Q: The target is a primase-helicase zinc-binding domain-containing protein from Enterobacteriaceae: MANFFTELNNYIKQNPIDYMDDFGIEILENQSQPCPICGGEDRFNWRSTGEHANTGHCRNGDGHDGRNELQPLYIITKKTGLLLKDIGARIGFNKSDKWCNPNHIYMRSTPKKSMKF

The starting antibody Fv is: VH: QVQLVQSGAEVKETGESLNISCKVSGNSITSNWISWVRQMPGNGLEWMGRIHARFSLINYRPSFQGHVTISADKSTSTAYLQWRSLKASDTAMYYCARFGPEVTPDSYKDLGFDIWGQGTMVTVSS VL: EIVMTQSPLTLPVTPGAPASISCRSSQSLEYSEDDYDLDWYLQKPGQSPQLLIYLASNRASGVPDRFSGSGSGTDFTLKISRVEAEDVGVYYCMQSDGEYDFGQGTRLEIK

The two are predicted to dock like this:
Amino acid sequence: MANFFTELNNYIKQNPIDYMDDFGIEILENQSQPCPICGGEDRFNWRSTGEHANTGHCRNGDGHDGRNELQPLYIITKKTGLLLKDIGARIGFNKSDKWCNPNHIYMRSTPKKSMKF
Amino acid sequence: QVQLVQSGAEVKETGESLNISCKVSGNSITSNWISWVRQMPGNGLEWMGRIHARFSLINYRPSFQGHVTISADKSTSTAYLQWRSLKASDTAMYYCARFGPEVTPDSYKDLGFDIWGQGTMVTVSS
Amino acid sequence: EIVMTQSPLTLPVTPGAPASISCRSSQSLEYSEDDYDLDWYLQKPGQSPQLLIYLASNRASGVPDRFSGSGSGTDFTLKISRVEAEDVGVYYCMQSDGEYDFGQGTRLEIK
């Protein structure tokens, strides 16, 4: 059984550039750029194809708990500090009945995904 | 390390305004949900509301909405809890706390209030 | 609002003995399969609260393994396998599924 993070990360990977843009994270598919997490000028590249498709690569693993390959949900979480429930609610990820709970604070206060940060 | 440092104790009179602060150091306030928690004398903990400064999201417990104002200043990395007119029943200890995700390459969980300020005692006399 | 009810409210314990604190919520705290929005906090005398357990059963960083959390649905338990003097304080459960409701607290005392 996949955990909540894995399922949410896979959901994001269906449209990773658009979902990351919804959280204010701009990915430049065809060029090196500053790492969304650790900065720099050109140490980060997005991978759209191949074995590592739909992940980022940053040359500075020290800035990301020893990992150079960065999952899109990891990037969003590290950059924004939003809770996983916040991220799921914003992009319409429906994994449990709680996502439809009208009293859940995230459903009442979190902007819809059509709204950019 | 991320720390939350609160402003000092306050002794006020009924009807006065008050603004207490919570400075986030070690990380930017824009990377955290910051909550305010009240503890009235001899009583337990009571969540008042929270703010996420990056996205300008503010949520209040309904019983506190309209009675206090939560805000943040991104340039100073500081969250605020404000009263326009204090009441004697506002006498309490006030904590700020971070509700943060725990994120490692192998573990991504919504952690809870893992970092707390030292508290600000507010005493309101009539 | 979810009402969080703790028992007992006061728990005198001999050092070295086990302790058990119950927390019951007015609604299910199941967030997703096997994930429960329930935290435990300890407030030692004169200190800020500190996180002990999150998502019902996960120990926060630096929390000794004598602390464990369990439960599901609406019934949750915090256990301390061997109480030490430094464990004195007030223990709070909290539902973490939104408007963060705390239990009324359990005062653990050495006797």

How does it sit?

A: Every structure and outcome here is predicted, not measured. H: and L: mark the binder's heavy and light chains, target residues have no prefix, and numbering is sequential along each chain. The heavy loops cover the helical stretch from Tyr74 to Asp86 and reach Arg67. The light loops meet Phe4, Lys85 and Lys98.

Q: In CDR-L1, L:Tyr31 rests against Phe4, Lys85, Lys98 and Trp99. Is phenylalanine in its place harmful or helpful?

A: Helpful, the predictions say, so this becomes the working design. The ring keeps all those neighbours except Lys98. Dropping the hydroxyl probably suits a spot flanked by aromatic residues.

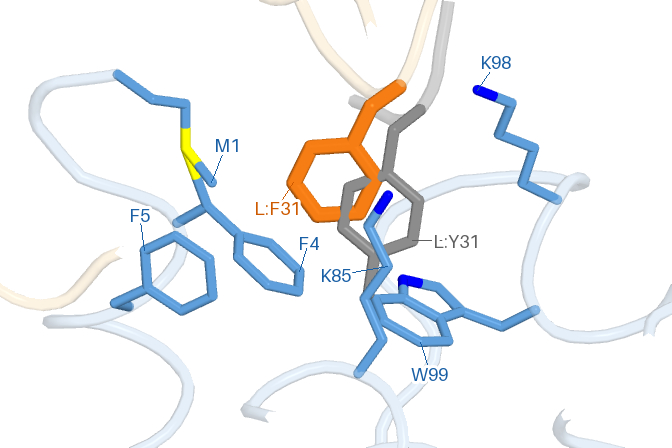
Phenylalanine (orange) in place of L:Tyr31 (gray), with target residues including Phe4, Lys85 and Trp99 in blue. Only one of the repeated predictions is pictured each time, with dashes for its possible hydrogen bonds; some don't hold up in repeat predictions, and the text doesn't count them.

Q: H:Asp106 in CDR-H3 forms a salt bridge with Arg67. Should histidine there be avoided?

A: Yes, predicted binding drops. Histidine finds no lasting contact, probably because it lacks the negative charge that holds arginine.

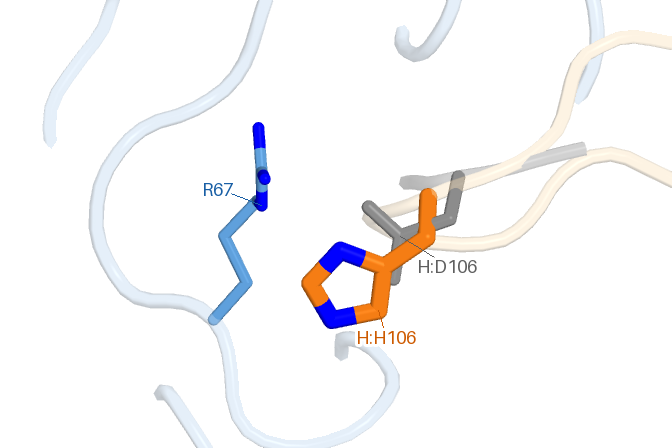
Histidine in place of H:Asp106, with Arg67.

Q: H:His52 in CDR-H2 hydrogen-bonds to the Thr80 backbone and touches Leu82, while H:Pro105 lies against Asp65, Arg67 and Tyr74. What's the likely effect of phenylalanine and valine, respectively?

A: Likely a large loss in binding. Valine keeps proline's neighbours and adds a backbone bond to Asp65. Phenylalanine touches Gly81 and Leu82 but cannot bond to Thr80. That may be the cost, though neither substitution appears alone.

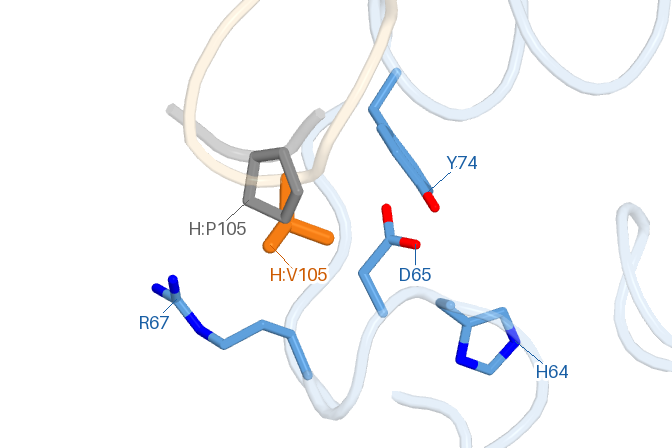
Valine in place of H:Pro105, with Asp65, Arg67 and Tyr74.

Q: H:Tyr108 contacts Phe5, Leu73, Tyr74 and Leu84; L:Asp97 pairs with Lys85 and bonds to His104. Are asparagine at the first and glutamate at the second harmful or helpful?

A: Harmful, as modelled. Asparagine bonds to Thr77 but loses Leu73 and Tyr74. Glutamate trades Lys85 for Lys98 and gives up the His104 bonds. Either thinner hydrophobic cover or the displaced acid could be responsible.

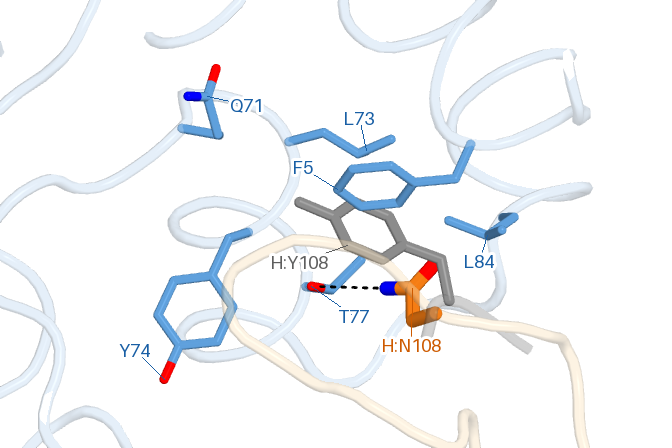
Asparagine in place of H:Tyr108, with Phe5, Tyr74, Thr77 and Leu84.

Q: In CDR-H1, H:Ser31 bonds to the Lys79 backbone, and H:Trp33 covers Leu82 and Leu83 while bonding to Asp86. Should lysine in place of H:Ser31 with tyrosine in place of H:Trp33 be avoided?

A: Not necessarily; the pair is predicted to be neutral and is not kept. Lysine only grazes the target, but tyrosine reproduces tryptophan's contacts, presumably because it also combines a ring with a hydrogen-bond donor.

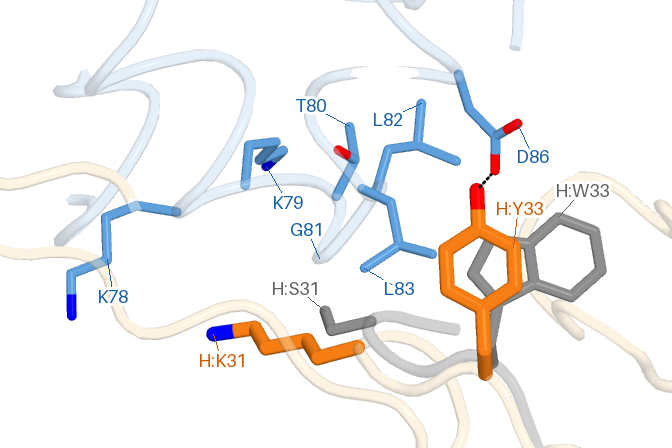
Lysine in place of H:Ser31 and tyrosine in place of H:Trp33, with Lys79, Leu82, Leu83 and Asp86.

Q: H:Val103 sits against Tyr74 and Thr77. What's the likely effect of isoleucine there, together with phenylalanine in place of H:His52, the partner of Thr80?

A: Likely a steep loss in binding. Isoleucine exchanges Thr77 for Lys78, and the Thr80 bond disappears again. Two large losses sharing this phenylalanine cast suspicion on it without isolating it.

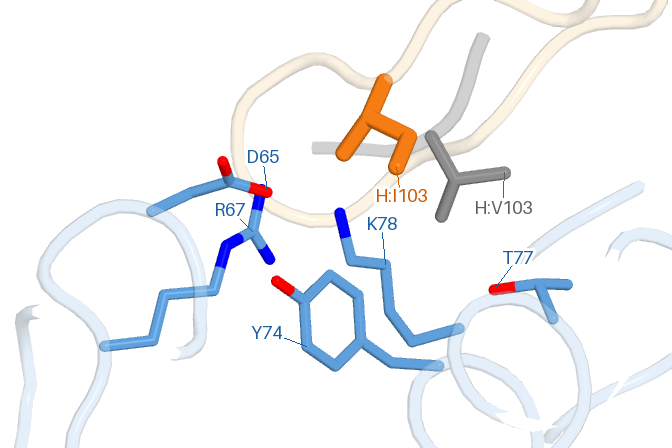
Isoleucine in place of H:Val103, with Tyr74, Thr77 and Lys78.

Q: L:Ser32 has no stable contact with the target. Is threonine in its place harmful or helpful?

A: Neither, by prediction, so serine stays. Threonine just brushes Phe4, probably too lightly to matter.

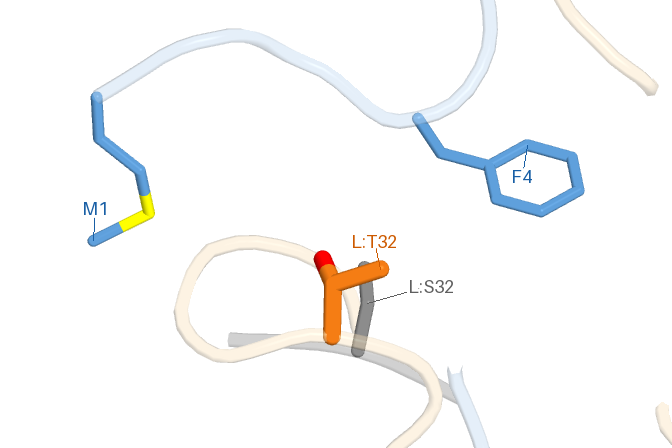
Threonine in place of L:Ser32, with Met1 and Phe4.

Q: H:Leu57 touches Pro111, H:Thr104 skims Asp65 and Tyr74, and L:Tyr100 skims Leu83 and Tyr106. Should the combination of glycine, tyrosine and lysine, in that order, be avoided?

A: Yes, predicted binding falls sharply. The complex has no reliable arrangement, so there are no new contacts to explain why. Even lightly touching residues may help shape their loops.

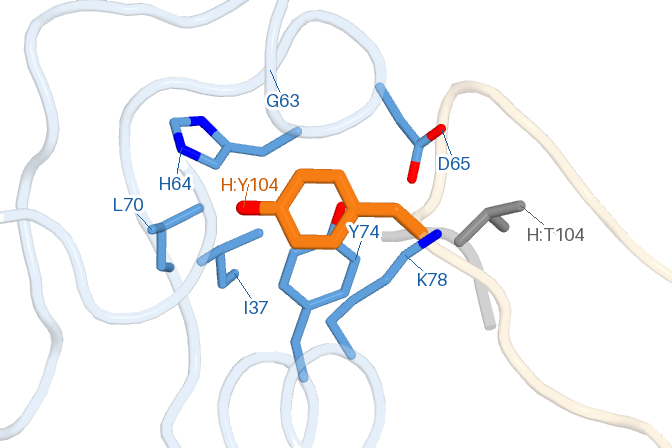
Tyrosine in place of H:Thr104, overlaid on the earlier pose, with His64, Asp65 and Tyr74.

Q: What's the likely effect of serine in place of H:Trp33, which spans Leu82, Leu83 and Asp86?

A: Likely a loss in binding. Serine holds on to none of them. Unlike tyrosine, it seems too short to cover the leucines or reach the acid.

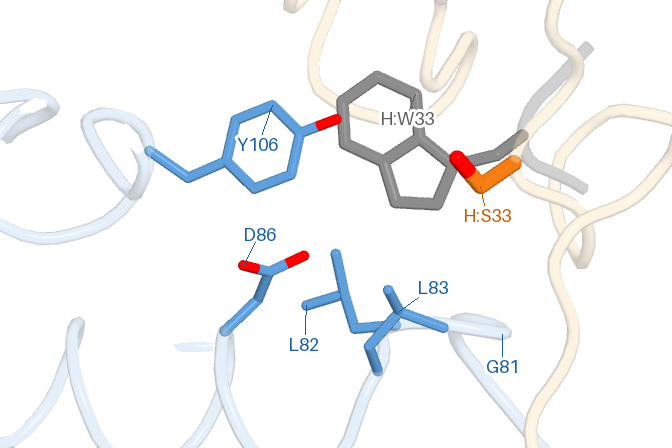
Serine in place of H:Trp33, with Leu82, Leu83 and Asp86.

Q: Neither L:Ser32 nor L:Asp35 steadily touches the target. Are methionine and isoleucine, respectively, harmful or helpful?

A: Harmful, the modelling suggests. Both reach Phe4, but heavy-chain contacts with Lys79, Gly81 and Leu82 go. Extra hydrophobic contact on one side may disturb the fit on the other.

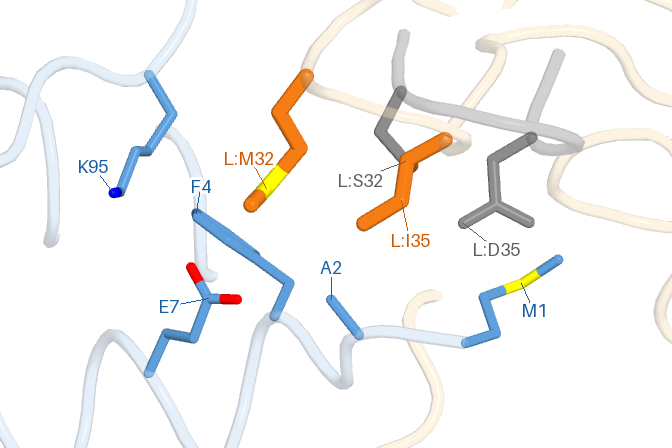
Methionine in place of L:Ser32 and isoleucine in place of L:Asp35, with Met1, Ala2 and Phe4.

Q: H:Asp110 rests on Leu83 and Leu84 and bonds to the backbone of Leu84 and Lys85. Should glutamine there be avoided, alongside lysine in place of H:Trp33, the ring over Leu82 and Leu83?

A: Yes, computed binding drops heavily, and no dependable pose emerges. Losing both a ring and an acid plausibly undermines the centre of the interface, but their shares are unknown.

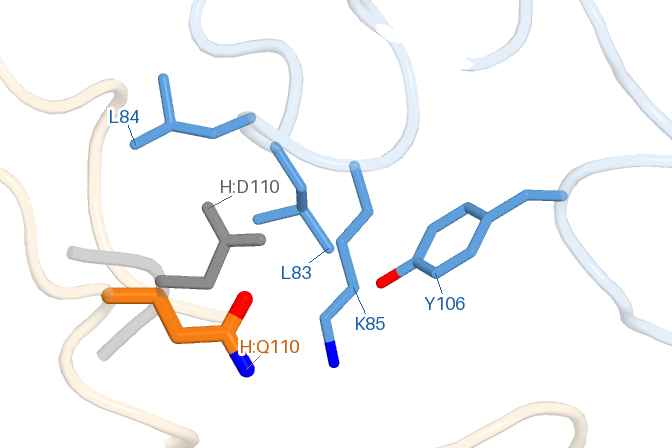
Glutamine in place of H:Asp110, overlaid on the earlier pose, with Leu83, Leu84 and Lys85.

Q: L:Glu30 bonds through its backbone to Lys98. What's the likely effect of arginine there, plus tyrosine in place of H:Trp33 beside Leu82, Leu83 and Asp86?

A: Likely a gain in binding, and both join the working design. Arginine lies against Cys100, tyrosine keeps only Leu83, and H:His52 gains a bond to the Gly81 backbone. Tyrosine's earlier pairing was neutral, which hints at arginine, but neither can claim the credit alone.

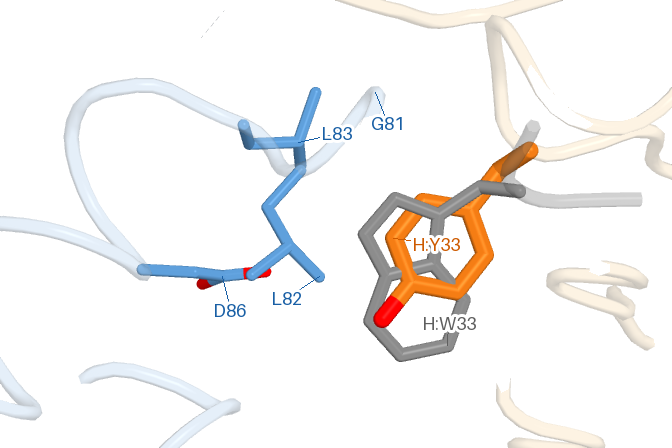
Tyrosine in place of H:Trp33, with Leu82, Leu83 and Asp86.

Q: H:Val103 now touches Tyr74, Thr77, Lys78 and Leu84, H:Asp106 pairs with Arg67, and L:Phe31 meets Phe4, Lys85 and Cys100. Are threonine, serine and methionine, respectively, harmful or helpful?

A: Very harmful, in the predictions. The binder shifts, threonine loses Lys78 and Leu84, serine lets go of Arg67, and methionine loses the backbone bond to Cys100. The broken salt bridge probably contributes, as it seemed to with histidine.

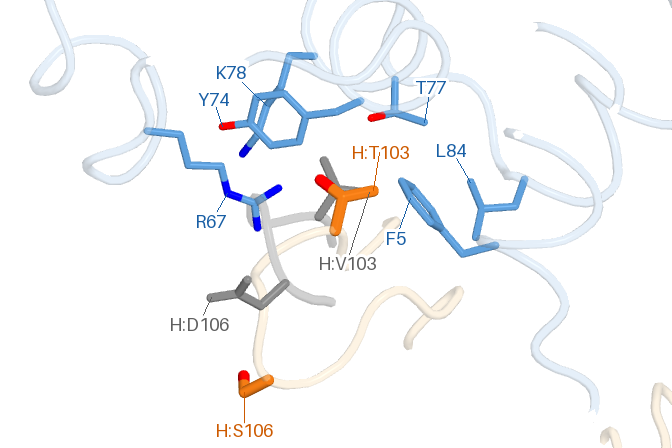
Threonine in place of H:Val103 and serine in place of H:Asp106, with Arg67, Tyr74 and Thr77.

Q: H:Phe99 in CDR-H3 presses against Leu83. Should tryptophan in its place be avoided?

A: Yes, expected binding drops steeply, with no trustworthy placement on the target. The larger ring system may simply not fit.

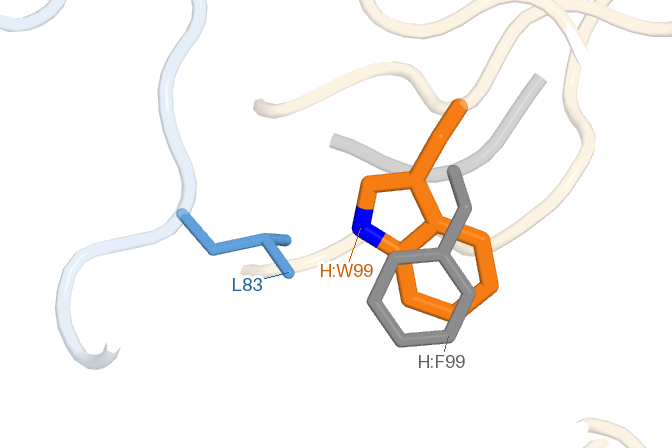
Tryptophan in place of H:Phe99, with Leu83.

Q: H:Arg54 touches Thr80 and bonds to the Lys79 backbone, H:Pro101 contacts Thr77, Gly81, Leu82 and Leu83, and L:Ser32 now touches Phe4. What's the likely effect of glycine, phenylalanine and aspartate, respectively?

A: Likely a gain in binding, so all three are kept. Glycine makes no lasting contact, phenylalanine covers Thr77, Gly81 and Leu83, and aspartate reaches Met1 and bonds to the Phe4 backbone. The pose shifts, and H:Arg50 gains a salt bridge with Asp86. The new ring, the new polar contacts or less positive charge near Lys79 could each help.

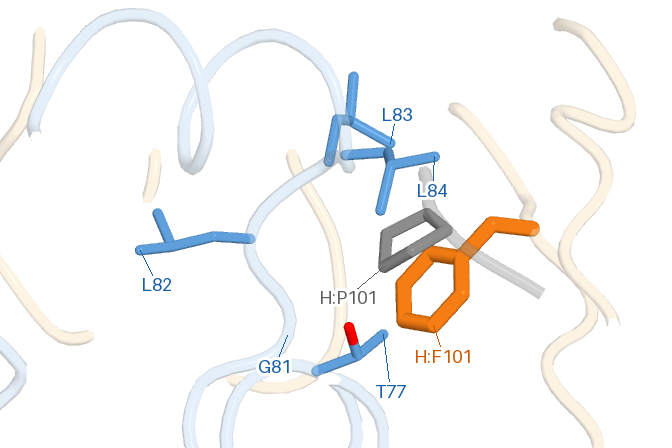
Phenylalanine in place of H:Pro101, with Thr77, Gly81 and Leu83.

Q: Which design is best overall?

A: This last working design, predicted to bind far better than the start, with a confidently modelled interface. It carries H:Tyr33, H:Gly54, H:Phe101, L:Arg30, L:Phe31 and L:Asp32.

Its sequence is: VH: QVQLVQSGAEVKETGESLNISCKVSGNSITSNYISWVRQMPGNGLEWMGRIHAGFSLINYRPSFQGHVTISADKSTSTAYLQWRSLKASDTAMYYCARFGFEVTPDSYKDLGFDIWGQGTMVTVSS VL: EIVMTQSPLTLPVTPGAPASISCRSSQSLRFDEDDYDLDWYLQKPGQSPQLLIYLASNRASGVPDRFSGSGSGTDFTLKISRVEAEDVGVYYCMQSDGEYDFGQGTRLEIK

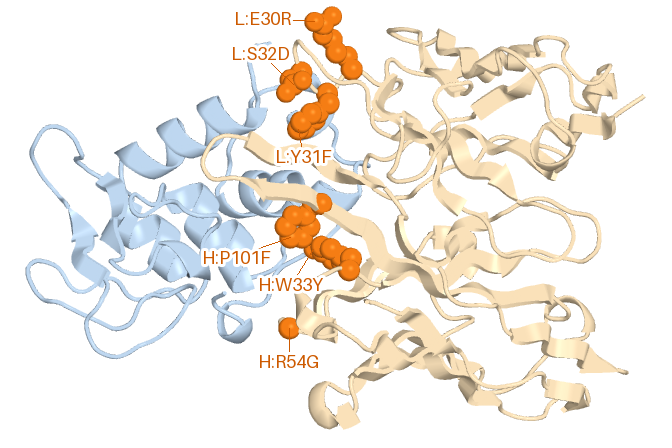
The final complex, with the target pale blue, the binder pale orange and side chains that differ from the start as orange spheres.

Q: What does this target want from a binder?

A: The predictions favor aromatic cover for Leu82 and Leu83, supplied by H:Tyr33, H:Phe55, H:Phe99 and H:Phe101, with H:Val103 and H:Tyr108 against Phe5 and Thr77, and L:Phe31 against Phe4. Around that core they favor complementary charges: H:Asp106 for Arg67, H:Asp110 for Lys85, L:Asp37 and L:Asp97 for Lys85 and Lys98, and H:Arg50 for Asp86. The Thr80 backbone appears to want a hydrogen-bond donor such as H:His52.

They argue against shrinking H:Tyr33 to serine, enlarging H:Phe99 to tryptophan or removing the acid at H:Asp106. Less certainly, since these came only in combinations, they discourage phenylalanine in place of H:His52 and extra hydrophobic bulk in CDR-L1 beside Phe4.